Client: The target is a TFIIB-type zinc ribbon-containing protein. What is its binding site like? These are the chains.

Target: MVPSESPPRFRDDLSTIYDFMDEILIRCPKCAALARVVAYPRREIMSPFQSRRLVCADCGHTRDKDSGVYAMPSSRATHMYDPYFYVPLWLQLSTRHGLLWAYNLNHLALIRRYVAAELREDAWTEEGIRMTLVSRLPAWIATASNRSEVLRLIARLEASV

Starting minibinder, 66 residues: QYTEEQRVKMYLFERLGLGNPDEPDPLEDKAHEAYMKYLESGDHEALFKELLPVYEEMLAEEAAAQ

Computed backbone of the complex, before any changes:
Amino acid sequence: MVPSESPPRFRDDLSTIYDFMDEILIRCPKCAALARVVAYPRREIMSPFQSRRLVCADCGHTRDKDSGVYAMPSSRATHMYDPYFYVPLWLQLSTRHGLLWAYNLNHLALIRRYVAAELREDAWTEEGIRMTLVSRLPAWIATASNRSEVLRLIARLEASV
Amino acid sequence: QYTEEQRVKMYLFERLGLGNPDEPDPLEDKAHEAYMKYLESGDHEALFKELLPVYEEMLAEEAAAQ
């Protein structure tokens, strides 16, 4: 077996934002500690329309939302919120380029892999390029000249959990 | 299996900018405002009534772009 000397590459795995909406890290609205918005109850097949529960293990705060109706993010927001209870995300940083945010560590890891790669392949289907999560990222996050800065910011967010 | 109403909401969520400032869209603003009203009122029927014309306009724009 010959080791590869190819530069790092990213192949879009067709992930969408829905793949990361079953657990969302948030700032607890009661005590400001790390808390979670989770799909409830857990099932083998998950849906963005399932009920959600906000749970803070630090202070015991909980909220239930029986409807899985979710809010759309706004492109003009200066802060990012979870789509179900509209409380601030834990994983967010305001930067000179814009807002860097993620719903959870898996979402952030996908962004990190995309940013770290030197070669990026678009996802294709019979209907053309899919509306995948990475294809919708702001341009400054994807820009090669920003790579080291973005990776440091991602590491900062990872360390906060 | 998703209902027609759910498929409309998923379509809008997937096709609008997902909060991307490089891709601002008045249709995204309309959908966002409809959800903000719903968060206060709980009126699911009013939400769908507001989202349907946004969905139809988006489909018309996509058809015109092809």
């Amino acid at each position: 077996m010959v080791p590869s000397e190819s530069p790092p590459r990213f192949r879009d795995d067709l992930s969408t934002i829905y793949d990361f909406m079953d657990e969302i890290l948030i700032r607890c609205p009661k005590c400001a500690a790390l808390a979670r918005v989770v799909a409830y109850p857990r099932r083998e097949i998950m849906s963005p329309f399932q009920s959600r529960r906000l749970v803070c293990a630090d202070c015991g705060h909980t909220r239930d939302k029986d409807s899985g109706v979710y809010a759309m993010p706004s492109s003009r927001a200066t802060h990012m919120y979870d789509p179900y209870f509209y409380v601030p995300l834990w994983l967010q940083l305001s930067t000179r380029h814009g807002l860097l945010w993620a719903y959870n560590l898996n979402h952030l890891a996908l962004i990190r892999r995309y940013v770290a790669a030197e070669l990026r392949e678009d996802a294709w289907t019979e209907e053309g390029i899919r509306m995948t999560l990475v294809s919708r990222l702001p341009a400054w996050i994807a820009t090669a000249s920003n790579r080291s800065e973005v990776l440091r910011l991602i590491a900062r967010l990872e360390a906060s959990v | 299996q998703y209902t027609e109403e759910q498929r409309v909401k998923m379509y809008l969520f997937e096709r609008l900018g997902l909060g991307n400032p490089d891709e601002p869209d008045p249709l995204e603003d309309k959908a966002h405002e409809a959800y903000m009203k719903y968060l206060e009122s709980g009126d699911h029927e009013a939400l769908f009534k507001e989202l349907l014309p946004v969905y139809e306009e988006m489909l018309a724009e996509e058809a015109a772009a092809q």

Consultant: The site is largely loops, rich in aromatic and other nonpolar side chains. The binder's first helix lies against target Tyr18 and Phe49, its second follows the target loop around Met72, and the connecting loop passes target Arg136. All structures and binding outcomes here are computed, not measured. Each mutant is compared with the incumbent, the best design so far.

Client: Would swapping binder aspartate 29 to histidine make the binder better?

Consultant: Probably not; the prediction looks worse. Asp29, on the second helix, forms a salt bridge with target Arg76. Histidine is mostly uncharged and presumably cannot replace that attraction, though the mutant's placement is too uncertain to tell.

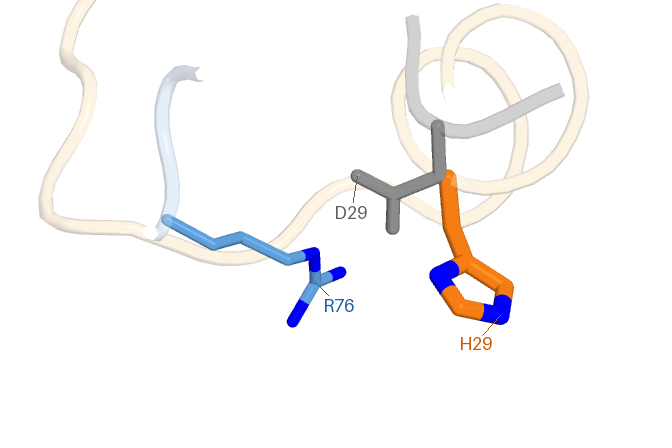
Aspartate 29 to histidine beside target Arg76, with the old side chain gray, the new one orange and target residues blue. Only one of the repeated predictions is pictured each time, with dashes for its possible hydrogen bonds; only those that persist from model to model count as bonds in the text.

Client: Is histidine 32 to phenylalanine a neutral change as far as binding goes?

Consultant: Yes, it is predicted to be neutral. His32, on the second helix, hydrogen-bonds to the backbone of target Met72 and touches target Ser74 and Tyr86. Phenylalanine keeps only the serine contact, while binder His44 gains one with target Val69. The hydrogen bond seems dispensable here.

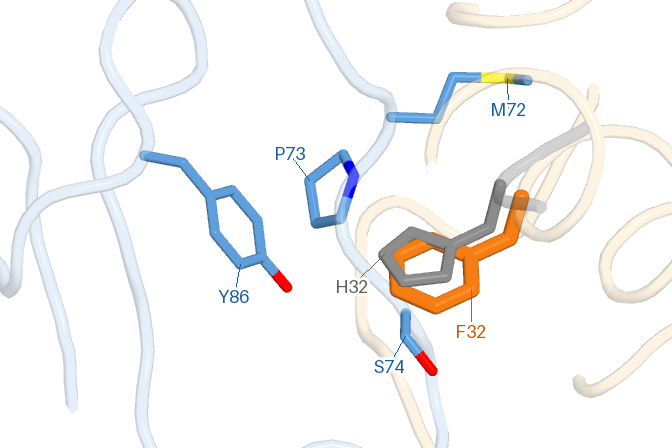
Histidine 32 to phenylalanine near target Met72, Ser74 and Tyr86.

Client: In which direction do glutamate 23 to valine and tyrosine 35 to threonine push binding?

Consultant: Sharply downward, by prediction. Binder Glu23, in the loop, pairs with target Arg136, and Tyr35, on the second helix, covers target Val69 through Met72. The mutant has no reliable placement. Losing either the charge or the broad ring could be responsible.

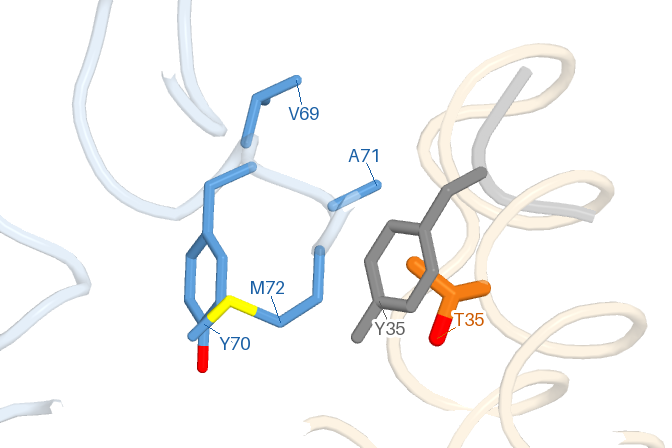
Tyrosine 35 to threonine beside target Val69, Tyr70, Ala71 and Met72.

Client: Which direction does binding move with leucine 18 to phenylalanine?

Consultant: Upward in the prediction, so this mutant becomes the incumbent. In the binder's loop, Leu18 rests against target Arg136, whereas Phe18 reaches target Ile17 and Trp101. The larger ring probably suits these nonpolar neighbors. Elsewhere, binder Tyr2 gains target Pro48 and binder Leu39 gains target Tyr70, though some packing against target Val69 goes.

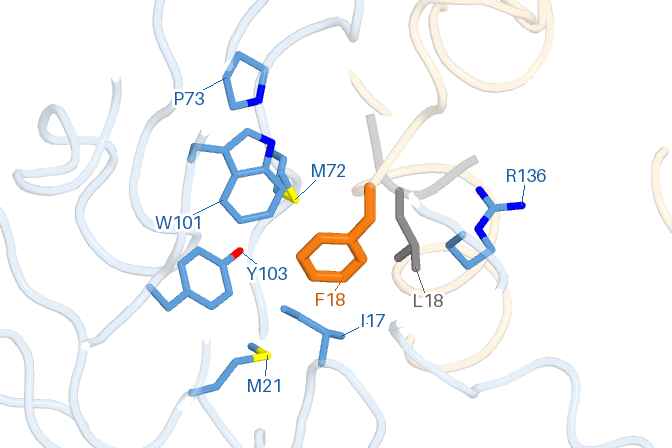
Leucine 18 to phenylalanine among target Ile17, Trp101 and Arg136.

Client: Would leucine 16 to phenylalanine with leucine 39 to phenylalanine improve on that?

Consultant: Probably not; predicted binding looks unchanged. On the first helix, position 16 goes from grazing target Arg136 to meeting target Met72. On the second, Phe39 keeps leucine's contacts with target Tyr70 and Tyr86 and adds Ala71, Tyr84 and Phe85. More contact need not mean a better design, and neither swap is kept.

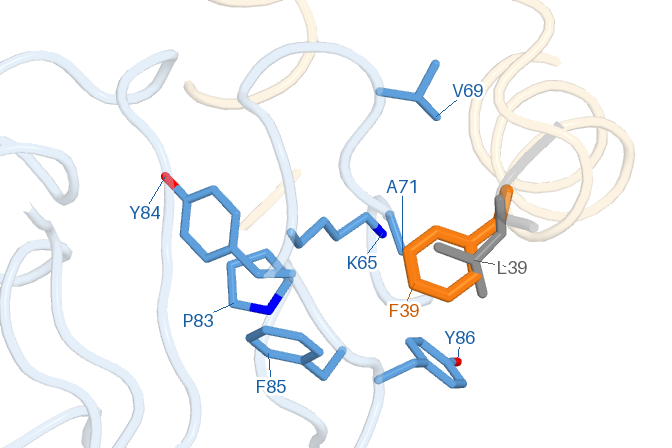
Leucine 39 to phenylalanine near target Ala71, Tyr84, Phe85 and Tyr86.

Client: Is phenylalanine 13 to tryptophan, with histidine 44 to serine, neutral for binding?

Consultant: No, it is predicted to be detrimental. Phe13, on the first helix, nestles among target Tyr18, Met21, Tyr70 and Met72. Tryptophan keeps those neighbors but may fit less comfortably. On the third helix, serine loses His44's faint contact with target Ser67 and Gly68. The two effects cannot be separated.

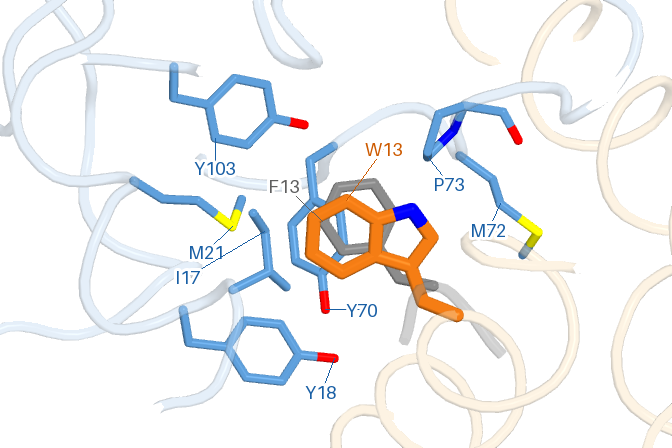
Phenylalanine 13 to tryptophan among target Tyr18, Met21, Tyr70 and Met72.

Client: In which direction does histidine 44 to tyrosine push binding?

Consultant: Downward, as modelled. Tyrosine lies against target Ser67 and Val69, where histidine only skims the surface. However, binder Lys9 loses target Phe49, binder Leu39 loses target Tyr70, and binder Glu28 loses a hydrogen bond to target Ser75. Accommodating the ring may cost more than it returns.

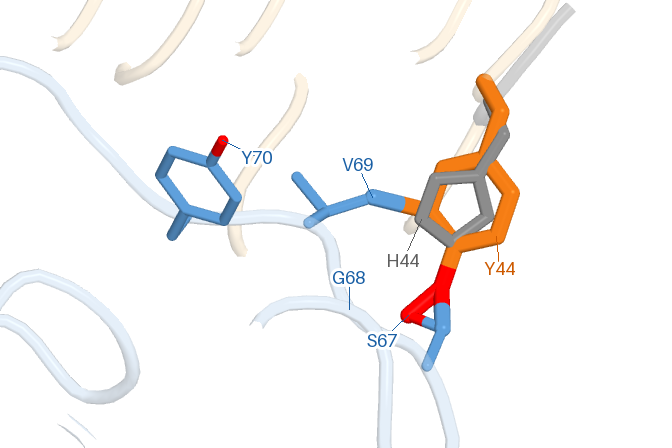
Histidine 44 to tyrosine beside target Ser67 and Val69.

Client: Which direction does binding move with arginine 15 to aspartate and methionine 36 to phenylalanine?

Consultant: Far downward in the prediction. Arg15, on the first helix, has a backbone hydrogen bond with target Arg136, and Met36, on the second, leans on target Tyr86. Charge reversal or a rigid ring could disturb the fit, but there is no dependable mutant pose to show how.

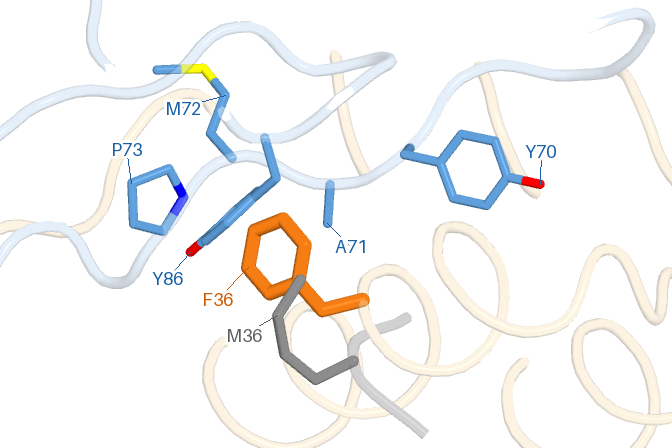
Methionine 36 to phenylalanine, overlaid on the earlier design's pose, near target Met72 and Tyr86.

Client: Would asparagine 20 to leucine with histidine 32 to phenylalanine make the binder better?

Consultant: Probably not; it is predicted to be worse. Binder loop position 20 only brushes the target with either side chain. Phe32 keeps target Pro73 and adds Ser74 but loses the hydrogen bond to target Met72, and the binder shifts. The histidine swap alone looks neutral in the starting design, which casts suspicion on Leu20 or the combination.

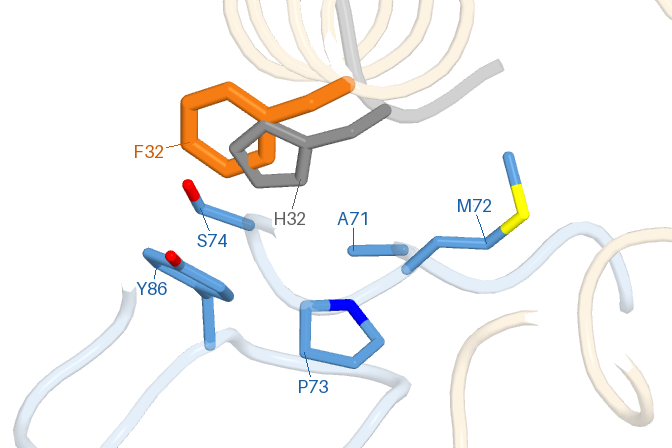
Histidine 32 to phenylalanine near target Met72, Pro73 and Ser74.

Client: Is glutamate 14 to valine a neutral change?

Consultant: No, the computed effect is detrimental. Both residues touch target Tyr18 from the first helix, and valine adds target Met131, so the contacts do not explain it. Valine's branching near the backbone suits helices poorly, which may contribute.

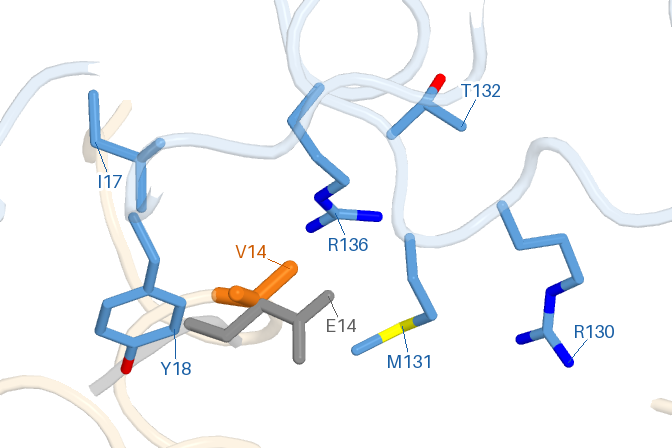
Glutamate 14 to valine beside target Tyr18 and Met131.

Client: In which direction do glutamine 1 to glutamate, asparagine 20 to phenylalanine and methionine 36 to tyrosine push binding?

Consultant: Downward, the prediction says. The binder's first residue has no lasting target contact either way. Phe20 settles against target Leu99 and Pro138, replacing asparagine's glancing contacts, and Tyr36 keeps methionine's partner, target Tyr86. Nothing there accounts for the decline.

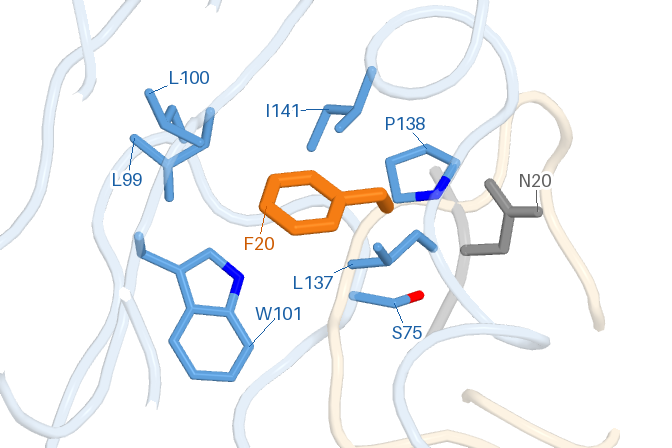
Asparagine 20 to phenylalanine near target Leu99 and Pro138.

Client: Which direction does binding move with glutamate 28 to leucine and aspartate 29 to glutamine?

Consultant: Steeply downward, as predicted by the modelling. On the second helix, Glu28 hydrogen-bonds to both backbone and side chain of target Ser75, while Asp29 pairs with target Arg76. The mutant cannot be placed reliably, but removing both acids plausibly releases a polar anchor.

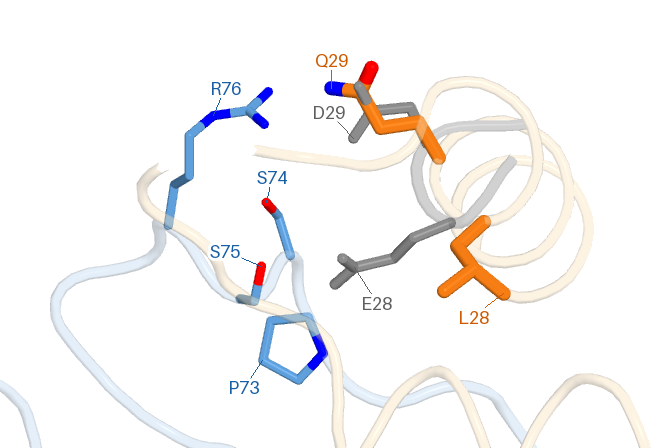
Glutamate 28 to leucine and aspartate 29 to glutamine, overlaid on the earlier design's pose, beside target Ser75 and Arg76.

Client: Would glutamine 6 to methionine with tyrosine 11 to phenylalanine make the binder better?

Consultant: Probably not; predicted binding looks far worse. On the first helix, position 6 still touches target Phe49, and position 11 has no stable target contact before or after. Binder Tyr2 loses target Pro48 and binder Tyr38 gains target Val69, but such small changes leave the large drop unexplained.

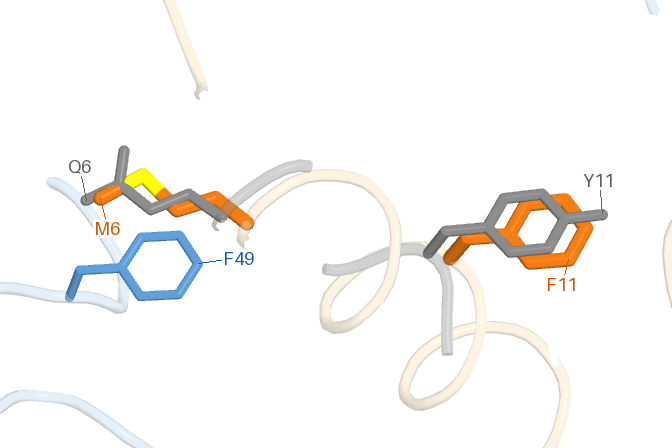
Glutamine 6 to methionine and tyrosine 11 to phenylalanine, with target Phe49.

Client: Are lysine 9 to glutamine, tyrosine 11 to arginine and proline 21 to alanine neutral together?

Consultant: Yes, neutral in the prediction, so the incumbent stays. Gln9, on the first helix, meets target Phe49 as lysine does, and binder position 11 remains unengaged. In the loop, alanine gives up proline's contact with target Pro138, a loss that appears tolerable in this combination.

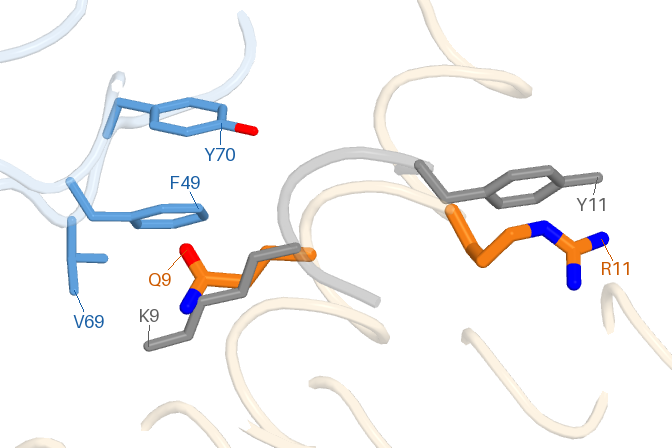
Lysine 9 to glutamine and tyrosine 11 to arginine, with target Phe49, Val69 and Tyr70.

Client: In which direction do glutamine 6 to glutamate, lysine 9 to histidine and histidine 44 to glutamate push binding?

Consultant: Upward, by prediction, and all three join Phe18 in the incumbent. Binder Glu6 and His9 retain target Phe49, with His9 also reaching target Val69. Binder Glu44 turns a faint touch into a hydrogen bond with target Ser67 and packing against Val69. Binder Tyr38 also gains a hydrogen bond to target Lys65. A better polar fit may help, but no single swap can take the credit.

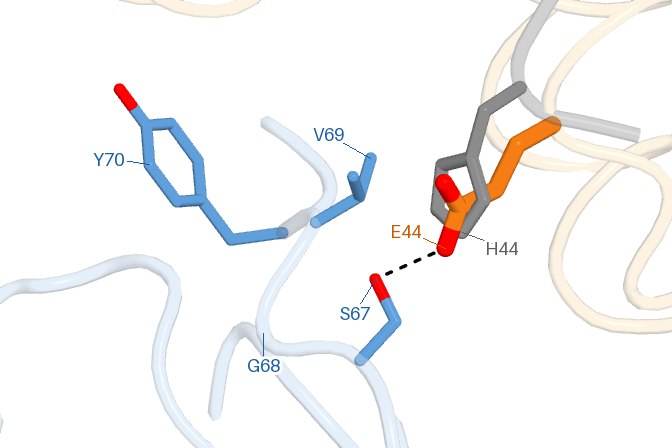
Histidine 44 to glutamate beside target Ser67 and Val69.

Client: Which direction does binding move with asparagine 20 to aspartate and methionine 58 to leucine?

Consultant: Upward as modelled, so both are carried forward. Binder Asn20 here hydrogen-bonds to the backbone of target Arg136 and touches Pro138, while Asp20 merely grazes target Ser75. Position 58, on the third helix, has no persistent target contact either way. Binder Pro24 gains target Arg76 and binder Glu28 gains target Met72, so the loop may settle more favorably, though the cause is unclear.

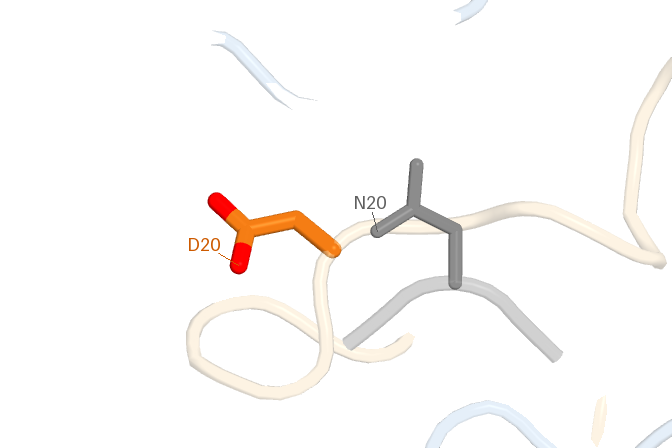
Asparagine 20 to aspartate, with the old binder overlaid on the new pose and no target residue near enough to draw.

Client: Would glycine 19 to serine with glutamate 28 to valine make the binder better?

Consultant: Probably not; the prediction looks far worse. Binder Val28 still touches target Ser75 but loses glutamate's hydrogen bonds to it, along with the contact to target Met72. Binder position 19 skims that serine either way. The lost bonds are a plausible cause, although replacing flexible glycine could also strain the loop.

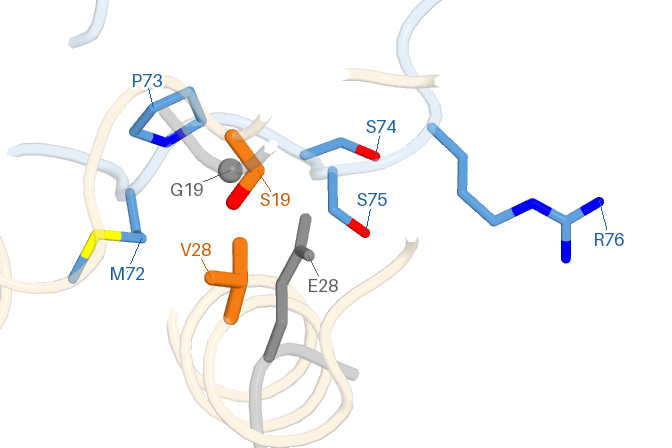
Glutamate 28 to valine and glycine 19 to serine near target Met72, Ser75 and Arg76.

Client: Is leucine 16 to phenylalanine, with leucine 39 to alanine, neutral for binding?

Consultant: No, it is expected to be detrimental. Binder position 16 keeps target Met72. Binder Leu39 rests against target Ala71 and Tyr86, whereas alanine scarcely reaches Ala71. Since Phe16 appears tolerated alongside Phe39 in an earlier incumbent, lost bulk at position 39 is the likelier explanation, though it is not isolated.

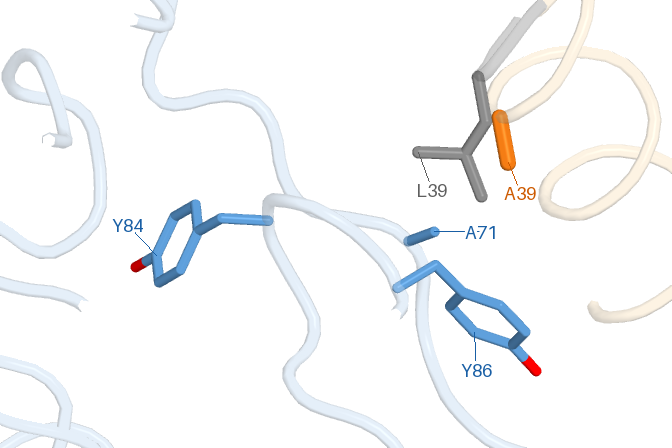
Leucine 39 to alanine near target Ala71, Tyr84 and Tyr86.

Client: Which design is best overall?

Consultant: The incumbent that combines leucine 18 to phenylalanine, glutamine 6 to glutamate, lysine 9 to histidine, histidine 44 to glutamate, asparagine 20 to aspartate and methionine 58 to leucine. It is predicted to bind far better than the start, and its interface is modelled with confidence.

Its sequence is: QYTEEERVHMYLFERLGFGDPDEPDPLEDKAHEAYMKYLESGDEEALFKELLPVYEELLAEEAAAQ

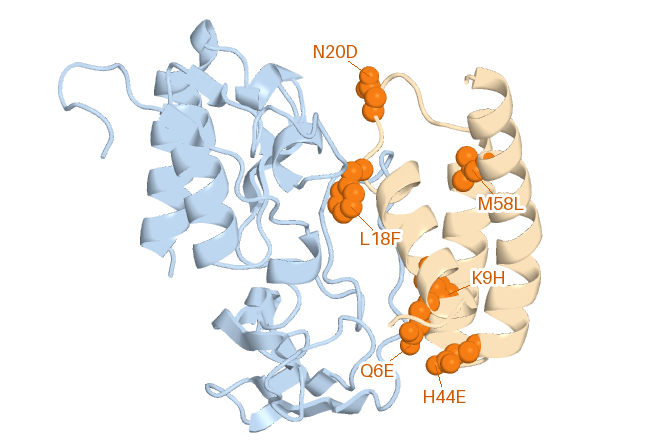
The whole final complex, with the target pale blue, the binder pale orange and side chains that differ from the start as orange spheres.

Client: So what does this target want from a binder?

Consultant: The predictions favor a nonpolar center with polar anchors around it. Binder Phe13 sits among target Tyr18, Met21 and Met72, and binder Tyr35 covers target Tyr70 through Met72. Binder Phe18, the only gain traced to a single swap, ends up against target Pro73 and Trp101. Binder Met36 and Leu39 supply nonpolar bulk against target Tyr86, while binder Tyr2, Glu6, His9 and Met10 surround target Phe49.

For anchors, they favor acidic side chains: binder Glu28 at target Ser75, binder Asp29 at target Arg76 and, as part of a combined change, binder Glu44 at target Ser67. Binder Asp20 and Leu58 are favored as a pair.

They discourage histidine at binder position 29, valine at 14 and tyrosine at 44. With less certainty, because the swaps come in groups, they also discourage nonpolar residues at 20 or 28, small ones at 35 or 39, aromatics at 36 and tryptophan at 13. Extra packing alone often brings no predicted gain, so the favored approach is to fit the nonpolar patches while preserving the polar partners.